# Side-chain changes in a minibinder against an alpha/beta fold hydrolase

The target was an alpha/beta fold hydrolase from Cytophagales, possibly a single domain of the full protein.

Target sequence: MKHTILFIHSAGSQEGEHEGSNDLLRHLRAGLGADVTLLAPRMPSPDSPTYASWKQALDALVPTLPGEVVLMGHSLGGSVLLKYLSEEAFAPRIAGMVLIAMPYWGMDDWEVDEYLLRKDFPTGLPVIRPLYLYHSEDDDVVSFEHVHYYAGKLPAATVRTPVGMGHVFAKPCPALVGDVRSLL

Starting minibinder sequence: MKKLIKKLRKLLKIKDDEALFLAFLKERLRKGKSKKKKSDDEIEEEFEEFVKEKLEEAEEEEEEEEEE

In silico complex, binder last:
């Protein structure tokens, strides 16, 4: 049986073509096929979230998950998920994780207290192998350098830098589908 | 509020709702407001005011450009 994927949306609209994470999700579903369970739960107040409200949503969701999952997060959803895993108990085993276009909170002009990772956040994480960090060089929302900040903290992660995907990964990304498929 | 966000995105040529929220968070940081934990309702209210303020500013700039 293939693992269930839990995907955490970016901030912004969770409905509509070309909005938020929806093109990325559409391409993932098309590439993975209908027999793959991909859960992309609605996160609260998506236009103006708080970590506290998204943490509460995750707290309610985690007990309903299978014993082993693949984790994915896009942008804010990725950084929230990583913060959650570094600070909270997470009962399911993690078969692998793919984090896409994540802001690194606490570097440059991104020192927003609500979303800050602890400086030693890797020590709070469960063992996550494989871990893929995706970032497109042309991202004009979250500078490409942010993935290198993460790679510095997570040296076991595999960094993937596809071309021309932008922040929202609006085009099909075969490498992403391949990596996700390898975790199922 | 979705209509106001879409209108502002058009005026600022921003293709993603998240980009507006991230800009809001960084503005709160620059103004020294990011240190206090706020409720969901307070953050939502502040974001709505941010959108309305930026929309008014963008409309004023568009009017000035048309006068030239």
């Amino acid at each position: 049986m293939k693992h269930t994927i839990l995907f955490i949306h970016s901030a912004g609209s969770q409905e509509g073509e070309h909005e938020g994470s929806n093109d990325l999700l559409r391409h993932l579903r098309a590439g993975l096929g209908a027999d793959v369970t991909l859960l992309a739960p609605r996160m609260p107040s998506p236009d103006s979230p708080t970590y506290a409200s998204w943490k509460q949503a995750l707290d309610a969701l985690v007990p309903t998950l299978p014993g082993e999952v693949v984790l994915m997060g896009h942008s804010l959803g990725g950084s929230v998920l990583l913060k959650y895993l570094s600070e909270e108990a997470f009962a399911p085993r993690i078969a692998g994780m793919v984090l896409i276009a994540m802001p690194y909170w606490g570097m440059d002009d991104w020192e927003v207290d609500e979303y800050l990772l602890r400086k030693d956040f890797p020590t709070g994480l469960p063992v996550i192998r494989p871990l893929y960090l995706y970032h497109s060089e042309d991202d004009d929302v979250v500078s490409f350098e942010h993935v290198h900040y993460y790679a510095g903290k997570l040296p076991a992660a595999t960094v993937r830098t596809p071309v021309g995907m932008g922040h929202v990964f609006a085009k099909p990304c075969p490498a992403l589908v391949g990596d996700v498929r390898s975790l199922l | 509020m979705k209509k106001l966000i879409k209108k502002l995105r058009k005026l600022l040529k921003i293709k993603d709702d998240e980009a507006l929220f991230l800009a809001f968070l960084k503005e709160r940081l620059r103004k020294g407001k990011s240190k206090k934990k706020k409720s969901d309702d307070e953050i939502e209210e502040e974001f709505e005011e941010f959108v309305k303020e930026k929309l008014e500013e963008a409309e004023e700039e568009e009017e000035e450009e048309e006068e030239e």

All structures and binding effects described here came from computation, not from measurement.

## 1. L22→H and L29→F

The first design changed L22→H and L29→F in the binder's second helix, and computed binding went down relative to the starting sequence, which remained the incumbent.

L22 had rested against the target's W105 and W110. Histidine kept W110, touched D109 and hydrogen-bonded to its backbone, but left W105. L29 had lain along the target loop from D109 to V112, whereas phenylalanine reached only E111. The new hydrogen bond perhaps could not repay the lost nonpolar contact, though either change could have been responsible.

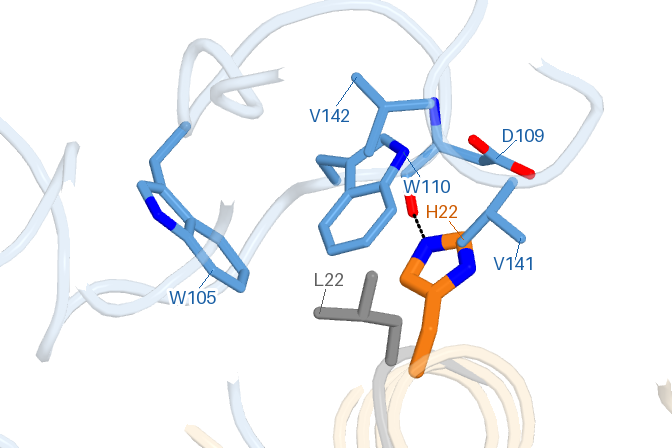
L22→H is shown with target W105, D109, W110, V141 and V142, with the old side chain in gray, the new one in orange and target residues in blue. Throughout, dashed lines are the polar contacts of just the one model drawn; the text follows the consensus of the predictions, so the two can differ.

## 2. D17→K and E44→R

Combining D17→K in the second helix with E44→R in the third was predicted to be severely damaging, and the incumbent stayed.

Binder D17 had touched target G12 and hydrogen-bonded to the backbone of S13, close to the like charges of target E19 and D47. Binder E44 had only grazed target S48. Lysine might have seemed a good answer to those acidic neighbors, but the design could not be placed reliably on the target. One possibility is that aspartate's backbone hydrogen bond mattered more than the repulsion.

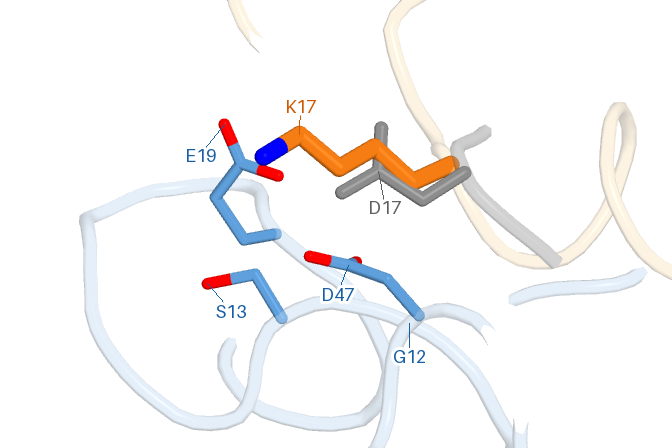
D17→K is shown among target G12, S13, E19 and D47.

## 3. K35→H and I43→S

With K35→H in a binder loop and I43→S in the third helix, computed binding dropped sharply. Neither change was kept.

K35 had brushed target D113, and I43 had sat against target S48 and T50. No dependable binding arrangement emerged for the new design. Serine may have been too short to cover that surface, and histidine, mostly neutral, offers less attraction to an aspartate than lysine does.

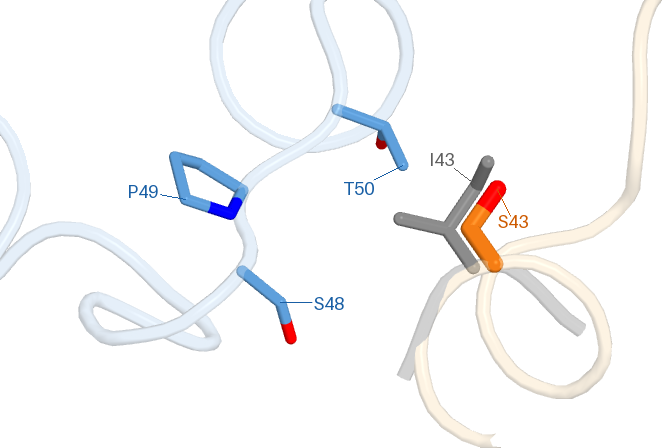
I43→S is shown beside target S48, P49 and T50.

## 4. E18→D, L22→N and F47→A

The binder carrying E18→D, L22→N and F47→A was a far poorer predicted binder than the incumbent and was dropped.

E18 had touched target S10 and A11 while hydrogen-bonding to S75, H167 and the backbones of A11 and L76. Aspartate keeps the charge but is one carbon shorter, so it may not have reached these partners. The other changes removed hydrophobic side chains, L22 from the target's tryptophans and F47 from target D47 and S48. The complex became too uncertain to read new contacts from, and the blame could not be divided.

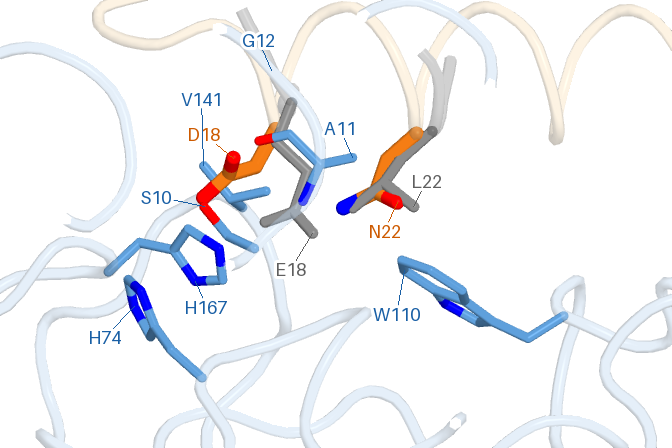
E18→D and L22→N are shown with target S10, A11, G12, H74, W110, V141 and H167, with the variant laid onto the earlier design's pose.

## 5. D16→N and K37→I

Two binder loop changes, D16→N and K37→I, were together predicted to be advantageous, and this design became the incumbent.

N16 lay against target V168, just as D16 had. K37 had had no stable partner, and isoleucine made only glancing contact with target E114. These small differences did not explain the gain. Removing a negative charge near the acidic target surface may have helped, but that was not tested alone.

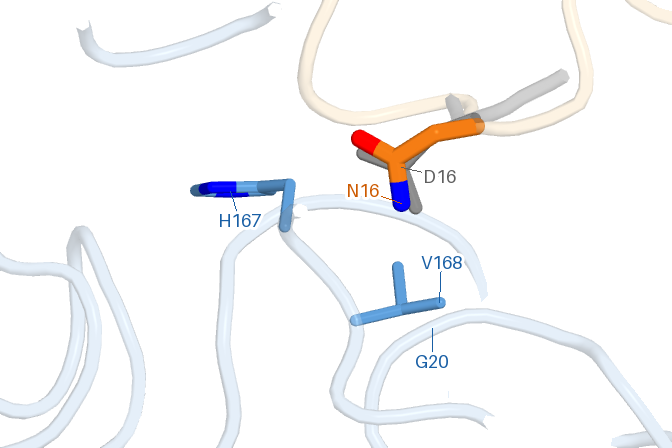
D16→N is shown near target G20, H167 and V168.

## 6. I5→A, K36→Q and I37→M

Computed binding went down with I5→A in the first helix and K36→Q and I37→M in the loop, so the incumbent held.

Alanine lost the contact that I5 had made with target D47, and glutamine lost K36's faint contact with target D113. Methionine skimmed target E114 much as isoleucine had. Binder K35 gained a salt bridge to D113, which apparently did not compensate. Loss of the first helix's hold on D47 is one plausible cause.

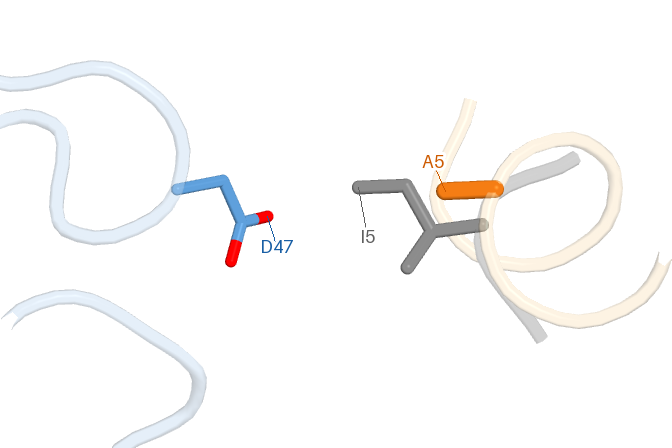
I5→A is shown next to target D47.

## 7. L22→F, S34→G and D40→E

The design with L22→F, S34→G and D40→E was a better predicted binder and took over as the incumbent.

Phenylalanine retained leucine's contacts with target W105 and W110 and extended to V141 and V142. A large, flat, nonpolar ring suits such a lining of aromatic and aliphatic side chains. In the binder loop, S34 had rested on target V112, while glycine only brushed V112 and D113. In the third helix, E40 hydrogen-bonded to target S45 in place of D40's partner, T50. Fuller hydrophobic packing at position 22 is the likeliest explanation, although the changes were not separated.

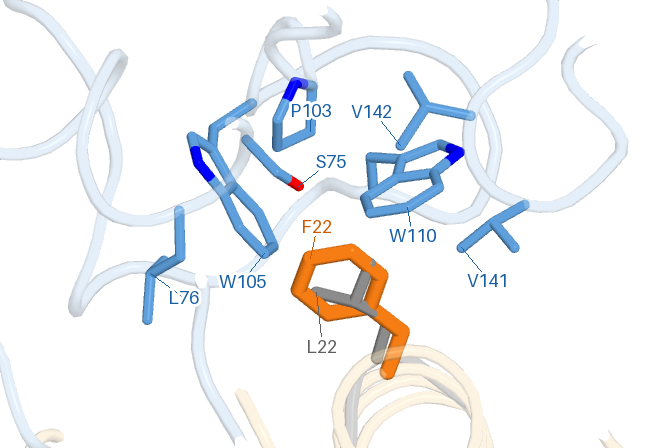
L22→F is shown among target S75, L76, P103, W105, W110, V141 and V142.

## 8. I5→L, E18→L and F47→N

Introducing I5→L, E18→L and F47→N was predicted to be damaging, and the design was set aside.

L18 touched target S10, G20 and H167, but its hydrocarbon side chain could make none of glutamate's hydrogen bonds. L5 lost hold of target D47, and N47 scarcely reached it, giving up F47's contact with S48 as well. Binder N16 found new contacts at target E19 and G20, while binder A19, F21 and L25 each lost a partner. The pattern suggested that the second helix had shifted without its polar anchor.

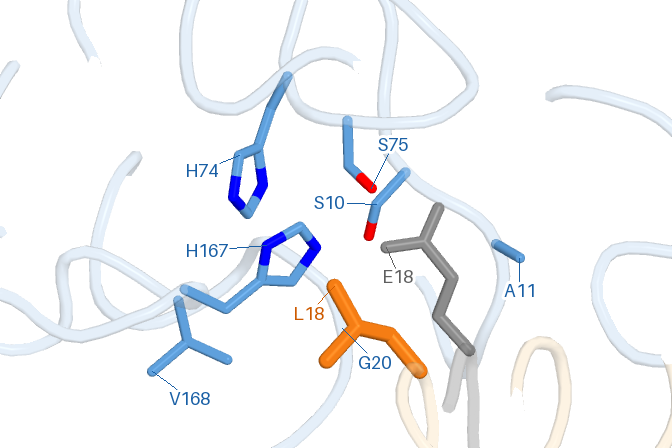
E18→L is shown with target S10, A11, G20, H74, S75, H167 and V168.

## 9. L29→V

Computed binding went up with the single change L29→V, making this design the incumbent.

Valine kept contact with target D109 and E111 but gave up leucine's contacts with W110 and V112. Elsewhere, binder F22 gained target P103, and binder L25 lost target Y115. Here the gain belonged to one change, even though that residue touched less of the target. A compact side chain may have let the helix settle more comfortably against the loop, which would also fit the poorer prediction when phenylalanine occupied this position in design 1.

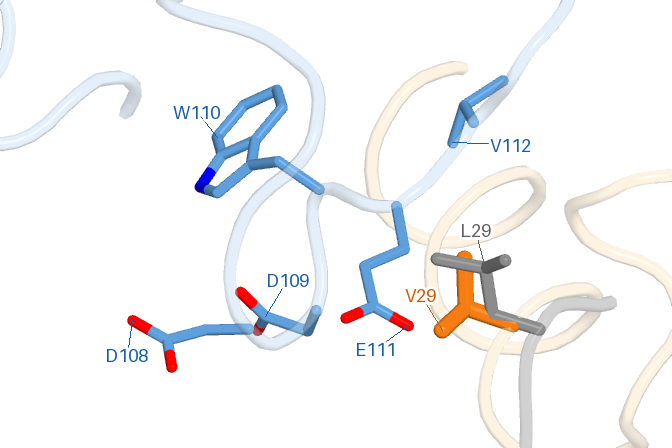
L29→V is shown against target D108, D109, W110, E111 and V112.

## 10. L4→R, F22→L and I37→K

Adding L4→R while reverting F22→L and I37→K gave a poorer predicted binder, which did not replace the incumbent.

Binder position 4 had no lasting target contact before or after. F22 had by now engaged target L76, P103, W105, W110, V141 and V142, and leucine kept only the tryptophans. I37 had nestled against target D113 and E114, which lysine merely grazed despite its complementary charge. Binder K26 also lost a salt bridge to target D109. The result supported the earlier choices of phenylalanine and isoleucine without distinguishing their contributions.

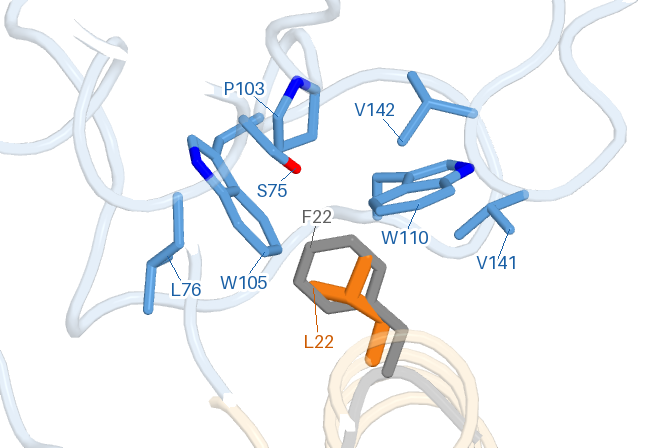
F22→L is shown among target S75, L76, P103, W105, W110, V141 and V142.

## 11. K2→R and I43→K

K2→R and I43→K were predicted to be tolerated, with computed binding about level, so the incumbent was retained.

Where K2 had had no stable partner, arginine touched target S13 and formed a salt bridge with D47. K43 preserved isoleucine's contacts with target S48 and T50, adding a hydrogen bond to the P49 backbone and a salt bridge to E114. Lysine's long aliphatic stem could plausibly stand in for isoleucine. The added charge pairs brought no net predicted benefit, perhaps because exposed charges already interact well with water.

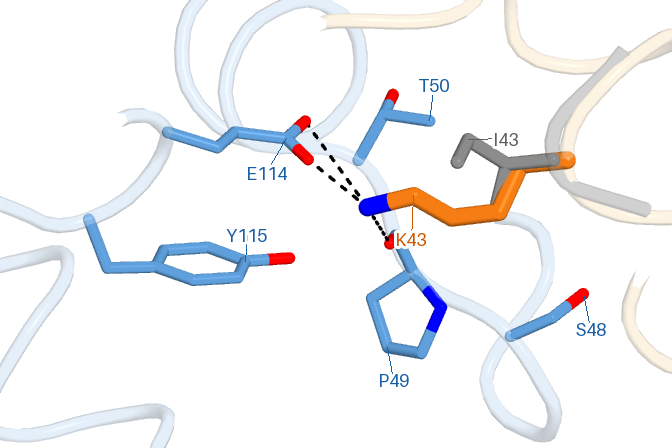
I43→K is shown with target S48, P49, T50, E114 and Y115.

## 12. E18→K, F22→W and I37→L

Computed binding fell steeply with E18→K, F22→W and I37→L, and all were discarded.

The prediction gave no trustworthy placement, so only the old contacts offered guidance. Lysine would put a positive hydrogen-bond donor where glutamate had faced backbone amides and target S75 and H167. Tryptophan may have overfilled the hydrophobic pocket that held F22, and leucine altered the branching of the side chain against target D113 and E114. The charge reversal was a strong suspect but was not isolated.

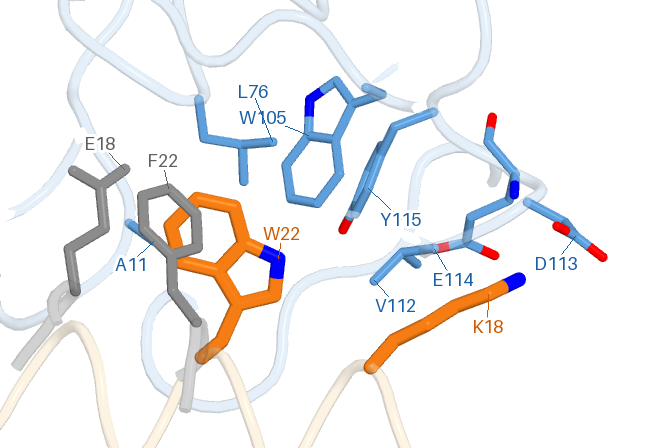
F22→W and E18→K are shown with target A11, L76, W105, V112, D113, E114 and Y115.

## 13. L25→F and K35→H

The pair L25→F and K35→H was predicted to be very damaging, leaving the incumbent in place.

Binder L25 had fitted against target W105 and V112. Phenylalanine kept V112 but exchanged W105 for Y115, perhaps because its ring could not occupy the same space. K35 had formed a salt bridge with target D113, whereas histidine made only slight contact. K35→H had also appeared in the heavy predicted loss of design 3, so the phenylalanine could not simply be assumed to be the cause.

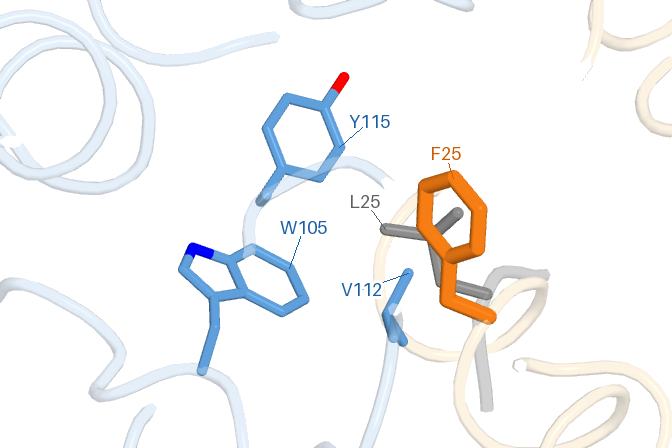
L25→F is shown beside target W105, V112 and Y115.

## 14. R9→Q, F22→N and I43→E

A much poorer predicted binder resulted from R9→Q, F22→N and I43→E, and it was not carried forward.

Its position on the target was left unresolved. Glutamine removed the charge behind R9's salt bridge to target E19. Asparagine put a small polar group in place of the ring that had filled the hydrophobic pocket. Glutamate at binder position 43, beside target S48 and T50, may have been repelled by E114, with which lysine had paired in design 11. Any of these could have contributed.

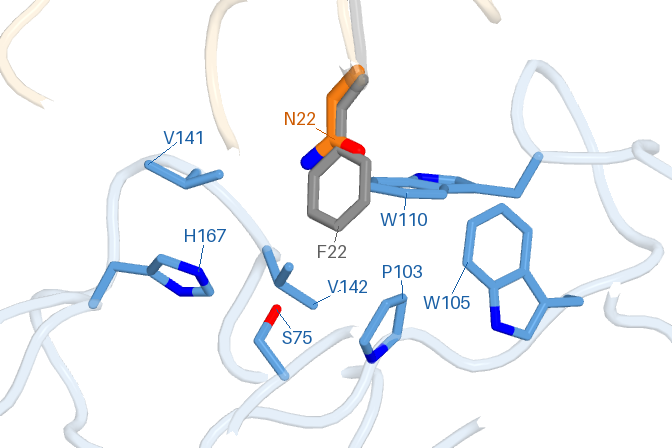
F22→N is shown with target S75, P103, W105, W110, V141, V142 and H167, with the variant laid onto the earlier design's pose.

## 15. I5→Y, I37→V and E44→D

With I5→Y, I37→V and E44→D, computed binding went down by a wide margin, and the incumbent stood.

Tyrosine maintained I5's contact with target D47, and D44 turned E44's slight contact with target S48 into a hydrogen bond. The shorter V37 lost target D113 and only brushed E114. Binder D17 also lost its hydrogen bond to the target S13 backbone. These losses may have contributed, but the contacts did not account for so large a drop.

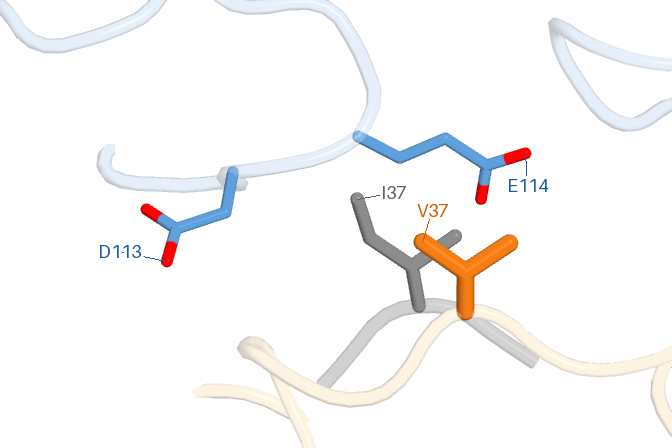
I37→V is shown next to target D113 and E114.

## The best design and what the target wants

Design 9 was the best overall and a far better predicted binder than the start, with a confidently modelled interface. It carried D16→N, L22→F, L29→V, S34→G, K37→I and D40→E.

Final sequence: MKKLIKKLRKLLKIKNDEALFFAFLKERVRKGKGKKIKSEDEIEEEFEEFVKEKLEEAEEEEEEEEEE

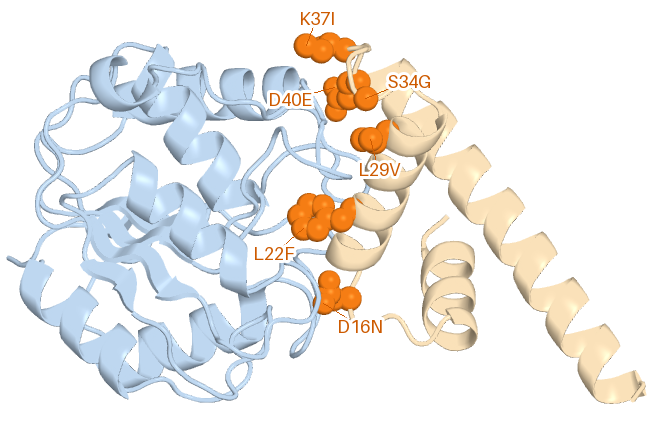
The whole final complex is shown with the target in pale blue, the binder in pale orange and the side chains that differ from the start as orange spheres.

The predictions favored an interface carried by the binder's second helix. Position 18 appeared to need glutamate, with the reach and charge to hydrogen-bond to target S75, H167 and nearby backbone. Position 22 did best with phenylalanine in the pocket formed by target L76, P103, W105, W110, V141 and V142. Around these, the favored binder had D17 at the target S13 backbone, L25 against target W105 and V112, and a compact valine at position 29. Only the valine was tested alone, so the other preferences were inferred from combined changes.

At the edges, the predictions favored keeping binder R9, K26 and K35 opposite target E19, D109 and D113, respectively. They also favored isoleucine at binder positions 5 and 37, phenylalanine at 47, and a side chain with substantial aliphatic surface at 43, either isoleucine or lysine.

Computed binding was poorer in designs that reversed the charge at binder position 17, replaced E18, put a polar residue or tryptophan at 22, placed phenylalanine at 25 or 29, or used histidine at 35. Extra peripheral salt bridges gave no predicted gain in design 11, so the predictions favored a close fit in the core over simply adding contacts.